Changing a minibinder against PemK

The target is the bacterial growth inhibitor PemK.

Target sequence: MGKFAISRASLRVGEVVLVSFPFSNLQGQKVRPALVLAKAELDDIILCQITSRPYTSKLAIRIRLDDFTKGSLPVVSYVRPNKLFTANSSIIKKTAGQLTLTVTKSILKSVRSLFIL

Starting binder sequence: MTLEELKQAVEDRGGSFEVYLVEFENDDPSENEDIYMLFVFEDGKPVVVQINGKEKYDTEEEALAARDEAYKLELEEALKILDNQ

In silico complex, binder last:
């Protein structure tokens, strides 16, 4: 992969990234999609899960090909604003795409709404 | 030119074709999907690669064959460019 691997300095809110989970044993790379929501201290990032199935939960946000400014995912996908996690940027293998600013802002609004007092 | 020499030449131009197993983890594990994708990186950004209109694969074997075809197509294009000089 040489010098074209993604660095953490290029990560942006609204990027769809492919993250590794421990003990990948595939000849290629085994990754899962996630959405970058925020940068945190010490090269940590805050992400949320992306799934391929609609759920009975009303929090899932469908993302379509038109919601990407760059890249794509192979199936219609759902961002889960309530499935947050923090990880070190070193687990990010590649970026898969970037969501539009409009969709990204909508997702962030949904995330903020989880914390209504 | 061998496939390995072609792969090195493409990498020397700053490109690469990579196969990724993209796992979609769902709330019901029986609905999890594993999809192989072929990516090319251009200027440090991923572009999903279509080979004959196909961009996702059900098996690693299919995805690796598509990667080899992608390299073969790059070689054919490079040879056409050299022939035009």
């Amino acid at each position: 992969m040489g010098k074209f691997a993604i660095s953490r300095a290029s990560l942006r809110v609204g990027e769809v990234v492919l993250v590794s989970f421990p003990f990948s044993n595939l000849q290629g790379q085994k990754v899962r999609p996630a959405l970058v929501l925020a940068k945190a201290e010490l090269d940590d990032i805050i992400l949320c899960q992306i799934t391929s199935r609609p759920y009975t939960s009303k929090l899932a946000i469908r993302i379509r090909l038109d919601d990407f400014t760059k890249g794509s995912l192979p199936v219609v996908s759902y961002v889960r604003p309530n499935k947050l996690f923090t990880a070190n940027s070193s687990i990010i293998k590649k970026t898969a795409g970037q969501l539009t600013l409009t969709v990204t802002k909508s997702i962030l609004k949904s995330v903020r709404s989880l914390f209504i007092l | 030119m061998t496939l390995e020499e072609l792969k090195q030449a493409v990498e020397d131009r700053g490109g690469s074709f990579e196969v990724y197993l993209v796992e979609f983890e769902n709330d019901d594990p029986s609905e999890n999907e594993d999809i192989y994708m072929l990516f090319v990186f251009e200027d440090g950004k991923p572009v999903v690669v279509q080979i004959n209109g196909k961009e996702k694969y059900d098996t690693e074997e299919e995805a690796l064959a598509a990667r080899d075809e992608a390299y073969k197509l790059e070689l054919e294009e490079a040879l056409k460019i050299l022939d035009n000089q």

Nothing here comes from a binding experiment; every structure and outcome is a prediction.

What happens when Y20T and V22W are made together in the starting binder? By the model, this variant is less likely to bind. Binder Y20 normally rests against target Q29, V31 and K94, and binder V22 against target P33. The variant cannot be placed reliably on the target, so either the lost ring or the added bulk could be responsible. The starting design remains the running best.

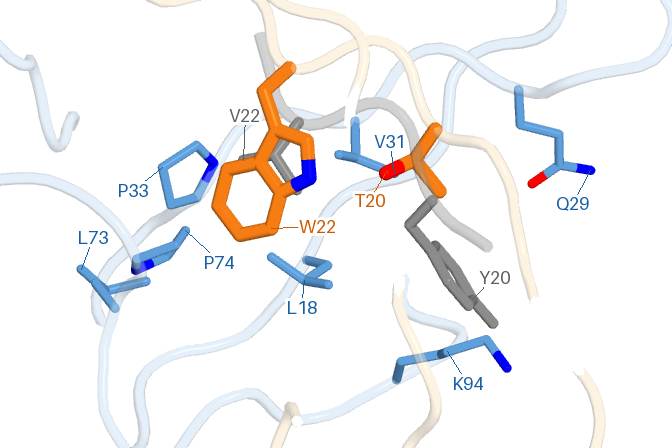
Y20T and V22W near target Q29, V31, P33 and K94, with old side chains in gray, new ones in orange and target residues in blue. Each close-up shows one of several predicted models, with close polar atoms joined by dashes; a bond that most other predictions lack is treated as absent in the text.

How does the charge reversal E23K fare? It is expected to reduce affinity and is dropped. Binder E23 forms salt bridges with target K30 and R32, and its backbone hydrogen-bonds to that of target V31. The lysine variant finds no convincing fit, plausibly because it brings a positive charge to an already positive patch.

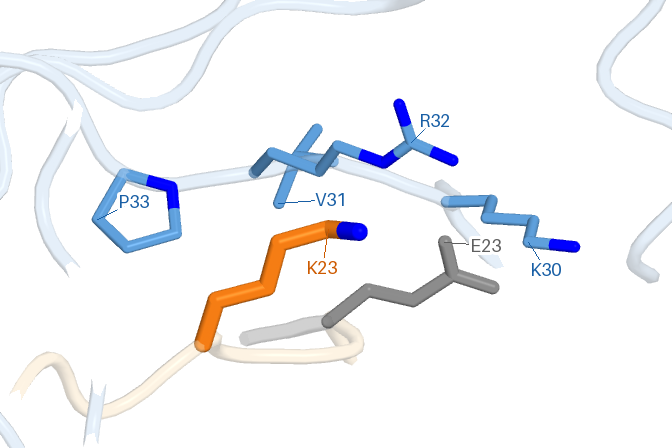
E23K, laid onto the earlier design's pose, beside target K30, V31, R32 and P33.

What does A66N, in the binder's second helix, do? It is expected to enhance affinity greatly and becomes the running best. Neither side chain keeps a lasting contact with the target, but the binder repositions. Binder D28 now meets target Y55, binder F39 meets target P74, and binder M37 moves from target P74 to V75. The effect seems indirect, and the contacts do not explain its size.

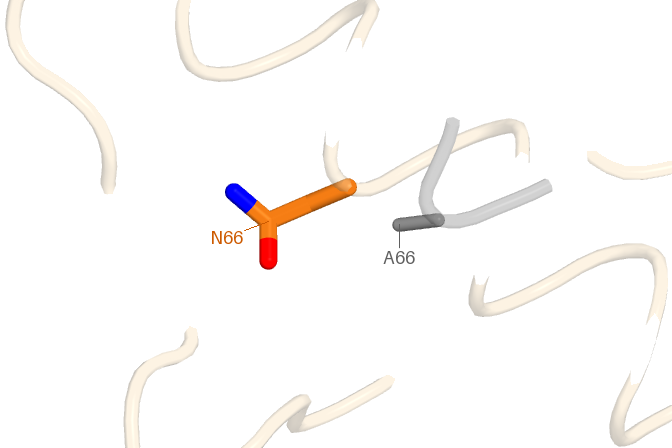
A66N, with the old binder laid onto the new pose and no target residue close enough to draw.

And R67Y, at the next position? This is predicted to be very harmful, so the arginine stays. Binder R67 lies against target Q29, whereas the tyrosine has no consistent partner on the target. The binder also shifts, drawing its F39 away from target P74 and its F41 from target L18 and A96. Losing this nonpolar packing may add to the cost.

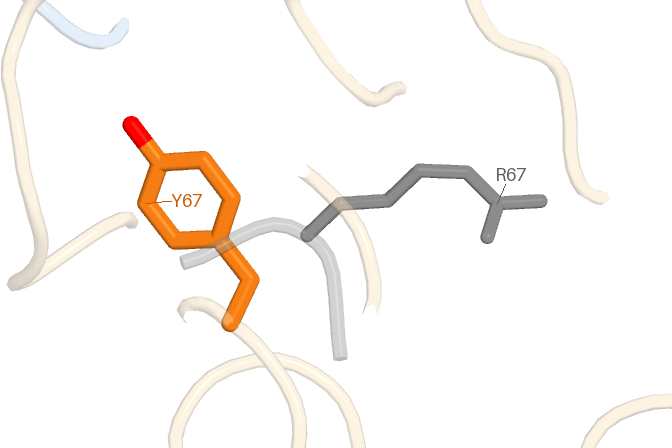
R67Y, with the old binder overlaid on the new pose and no target residue within drawing range.

What comes of the loop change D27Y? It is predicted to be harmless but no help, and it is not kept. Binder D27 gives up a salt bridge with target K83, and the tyrosine only grazes target Y55. New hydrogen bonds from binder E25 and N26 to target Q49 and S52 may offset the loss.

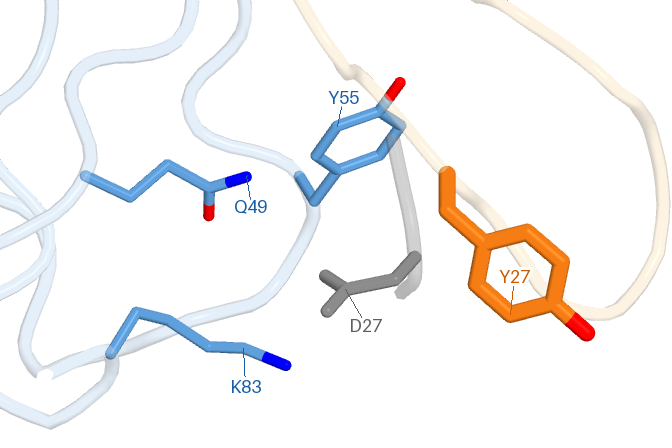
D27Y with target Q49, Y55 and K83.

How does E55R, in another binder loop, compare? The model makes this variant more likely to bind, and it becomes the running best. The glutamate has no regular contact with the target, while the arginine hydrogen-bonds to target S72, including its backbone, and lies along target P74. A long side chain tipped with hydrogen-bond donors appears to suit this target loop, though the binder also shifts, which may contribute.

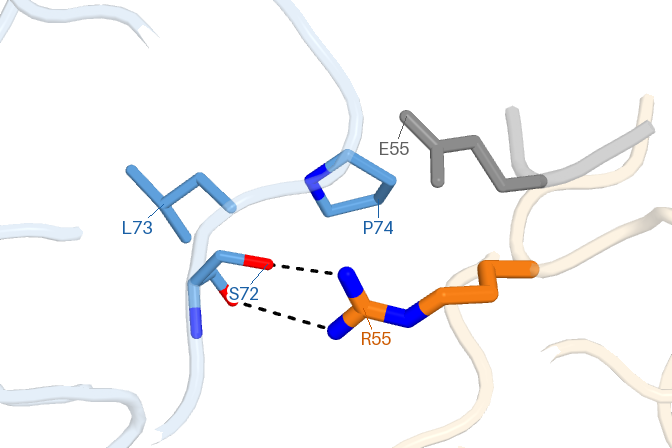
E55R beside target S72, L73 and P74, with the old binder laid onto the new pose.

What if F41Y is combined with P46W? The pair is expected to reduce affinity sharply and is discarded. Binder P46 nestles against target G71, T95 and A96 and shares a backbone hydrogen bond with that glycine. Tryptophan exchanges all this for contact with target K94, while binder residue 41 leaves target K94 for target F4. Losing the proline's close fit is a plausible cause, but neither change is tested alone.

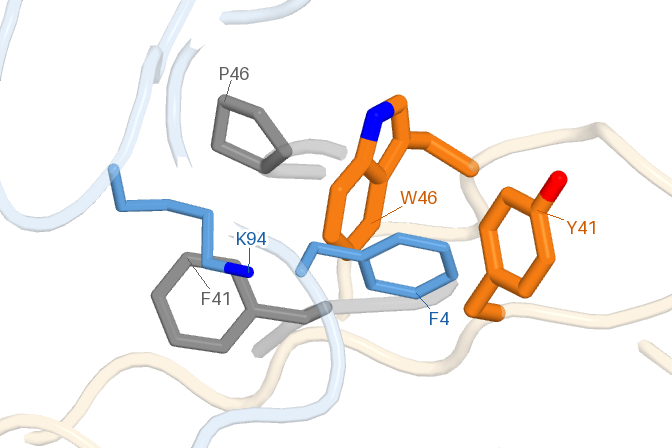
F41Y and P46W near target F4 and K94, with the old binder laid onto the new pose.

How about F39L with P46D? By the model, binding becomes much less likely, and the running best stands. Binder F39 reaches target L18, L73 and A96, and binder P46 covers target G71, T95 and A96. The binder moves, and neither replacement stays in touch with the target. Leucine may lack the ring's reach, and aspartate's charge may be unwelcome on this largely nonpolar surface.

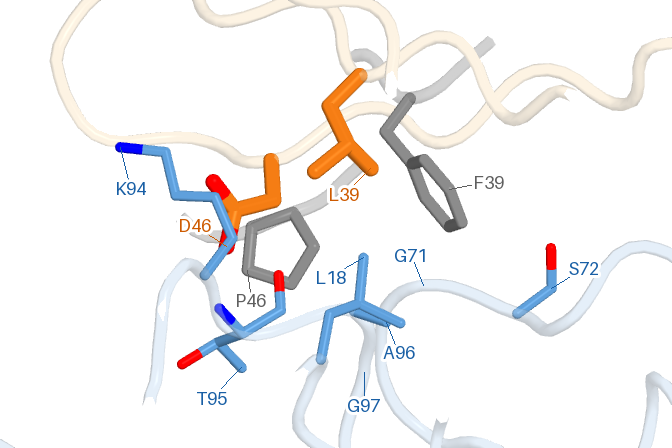
F39L and P46D with target L18, G71, T95, A96 and their neighbors.

Where do Y20V and N26D lead? Together they are predicted to be very harmful, and neither is kept. Binder Y20 spans target L18, V31, K93 and K94, of which valine retains only V31. Binder N26 hydrogen-bonds to target S52 and to the backbone of target S52 and R53, whereas aspartate bonds to target Y55 instead. Both the smaller surface of valine and the loss of asparagine's donor group could matter.

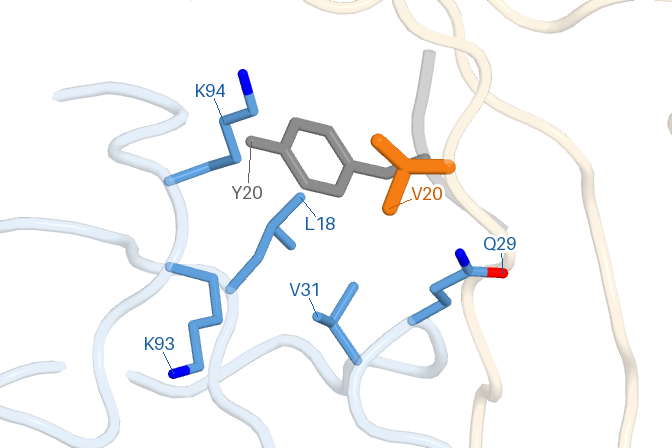
Y20V among target L18, Q29, V31, K93 and K94.

What is the effect of E18Q and E31Q, which turn acids into amides? They are expected to reduce affinity greatly, so both glutamates stay. Binder E18 makes a salt bridge with target K94, and binder E31 touches and hydrogen-bonds to target Y55. Neither glutamine maintains a target contact. Since the shapes hardly differ, charge probably matters at one or both positions.

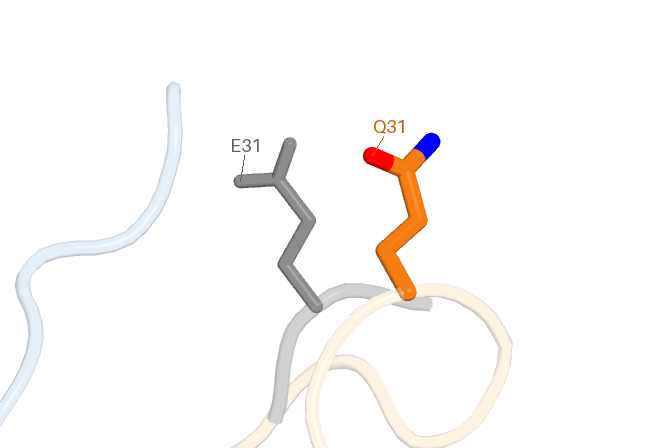
E31Q, with the old binder laid onto the new pose and no target residue near enough to show.

What does E31V do on its own? It is predicted to be harmful and is set aside. Valine cannot make the glutamate's hydrogen bond to target Y55 and leans on target R53 instead. As the binder shifts, some polar contacts form elsewhere, but binder E18, V22 and F24 part from target K94, P33 and I50, respectively. The glutamate may help hold the binder in position.

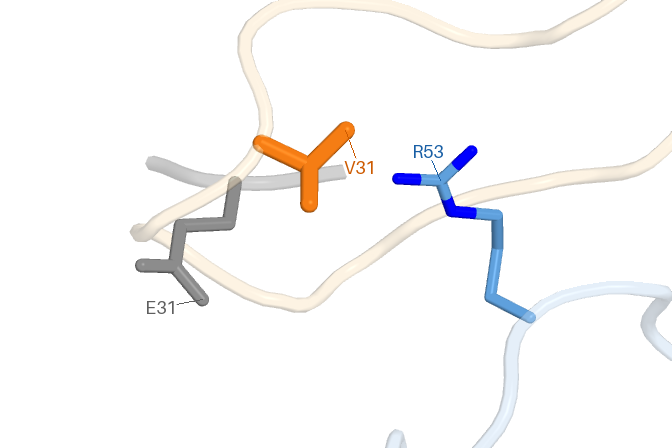
E31V beside target R53, with the old binder overlaid on the new pose.

How do the strand changes V19L and I35Y turn out? They are expected to enhance affinity, and both join the running best. Binder I35 only skims target V75, whereas the tyrosine settles against target P74 and V75. Binder L19 just brushes target Q29, where the valine makes no persistent contact. A broad ring suits an exposed proline and valine, so I35Y is a plausible contributor, although the two effects cannot be separated.

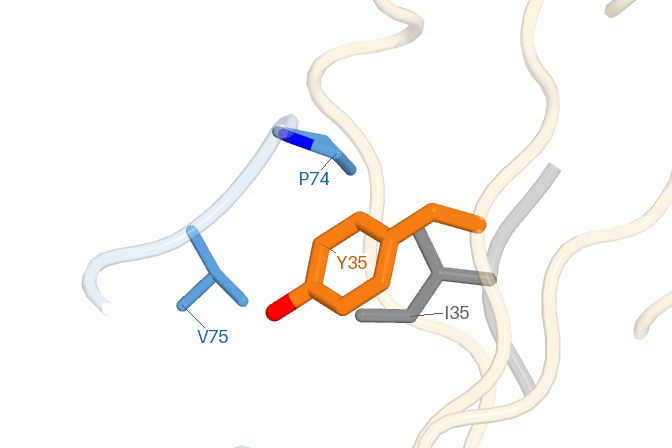
I35Y with target P74 and V75.

What follows from F41V together with N52R? This variant is far less likely to bind, by the model, and is dropped. Binder N52 hydrogen-bonds to target S72 and touches target P74, and arginine does neither. Binder residue 41 keeps only a faint contact with target K94, and binder Q50 loses its hydrogen bonds to the backbone of target S72 and A96. Disruption of this polar network may account for much of the loss.

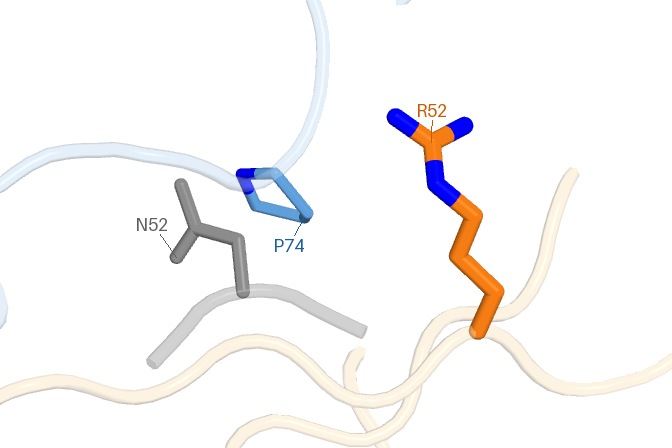
N52R near target P74, with the old binder laid onto the new pose.

How does the binder respond to D28F? The change is predicted to be very harmful and is not adopted. In the running best, D28 has no stable target contact, while the phenylalanine reaches target T56. The binder repositions, however, separating its Y20, V22 and F24 from target K93, L18 and L73, respectively. The new loop contact seems to come at the expense of packing along the binder's first strand.

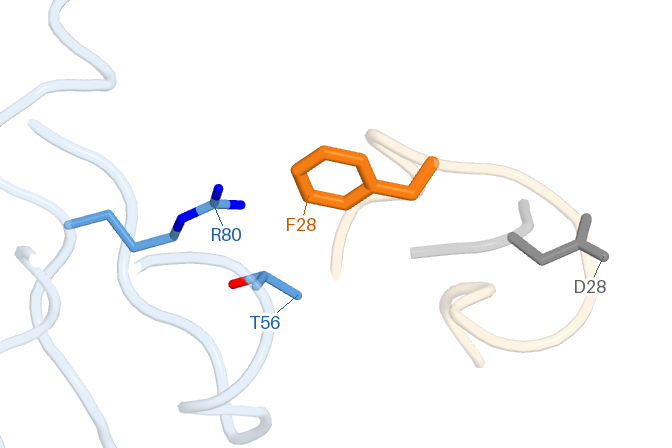
D28F near target T56 and R80, with the old binder overlaid on the new pose.

What about Y20F paired with F41M? The pair is predicted to be helpful and becomes the running best. Binder F20 keeps the tyrosine's contacts with target V31, K93 and K94 and adds target Q29, suggesting that the hydroxyl is dispensable. Binder M41 touches target K94 more lightly than F41 does, while binder M37 gains contact with target L18. Either change could supply the benefit.

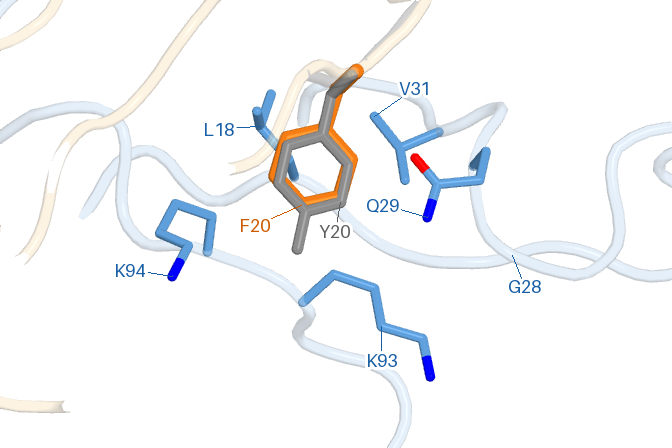
Y20F among target L18, G28, Q29, V31, K93 and K94.

What does adding a hydroxyl through F39Y do? It is expected to reduce affinity substantially, so the phenylalanine stays. Both rings touch target L18 and K94. The tyrosine gains a hydrogen bond to the backbone of target T95 but loses target A96, and binder M37 loses target L18. The new bond may not repay the disturbed packing, though these modest differences do not fully explain so large an effect.

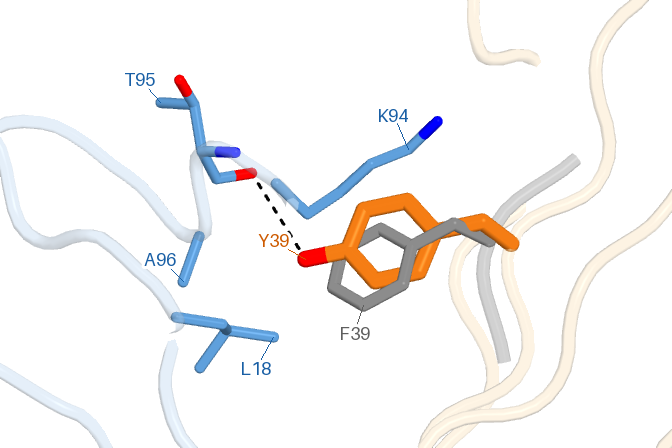
F39Y with target L18, K94, T95 and A96.

The best design overall carries V19L, Y20F, I35Y, F41M, E55R and A66N, and by the model it is far more likely to bind than the starting binder.

Final binder sequence: MTLEELKQAVEDRGGSFELFLVEFENDDPSENEDYYMLFVMEDGKPVVVQINGKRKYDTEEEALANRDEAYKLELEEALKILDNQ

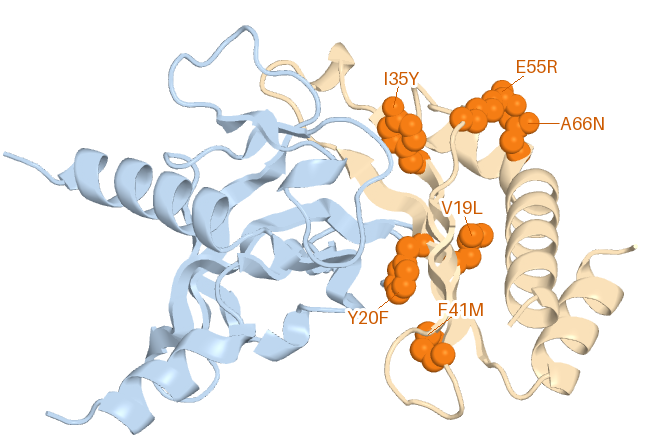
The whole final complex, with the target in pale blue, the binder in pale orange and the side chains that differ from the start as orange spheres.

Against PemK, the predictions favor a binder strand whose L21 and E23 pair through backbone hydrogen bonds with target Q29 and V31, supported by nonpolar packing. Binder F20 covers target V31 and K94, binder V22 and F24 meet target P33, binder Y35 rests on target P74 and V75, and binder F39 lies against target L18 and A96. Aromatic rings appear to suit binder positions 20, 35 and 39, with phenylalanine preferred over tyrosine at 39.

Around this core, the predictions favor acids facing the target's basic residues: binder E18 with target K94, binder E23 with target K30 and R32, and binder E31 with target R53 as well as Y55. They also favor keeping the amides of binder N26, Q50 and N52, which hydrogen-bond to the target loops around S52 and S72. Binder R55 and N66 are each predicted to help, although neither holds a steady target contact in the final complex.

The predictions argue against lysine at binder position 23, phenylalanine at 28, valine at 31 and tyrosine at 39 or 67. Less certainly, because the evidence comes from paired changes, they also argue against shrinking binder residue 20 or replacing binder P46 or N52. Overall, they favor new contacts that leave the existing packing and hydrogen bonds largely in place.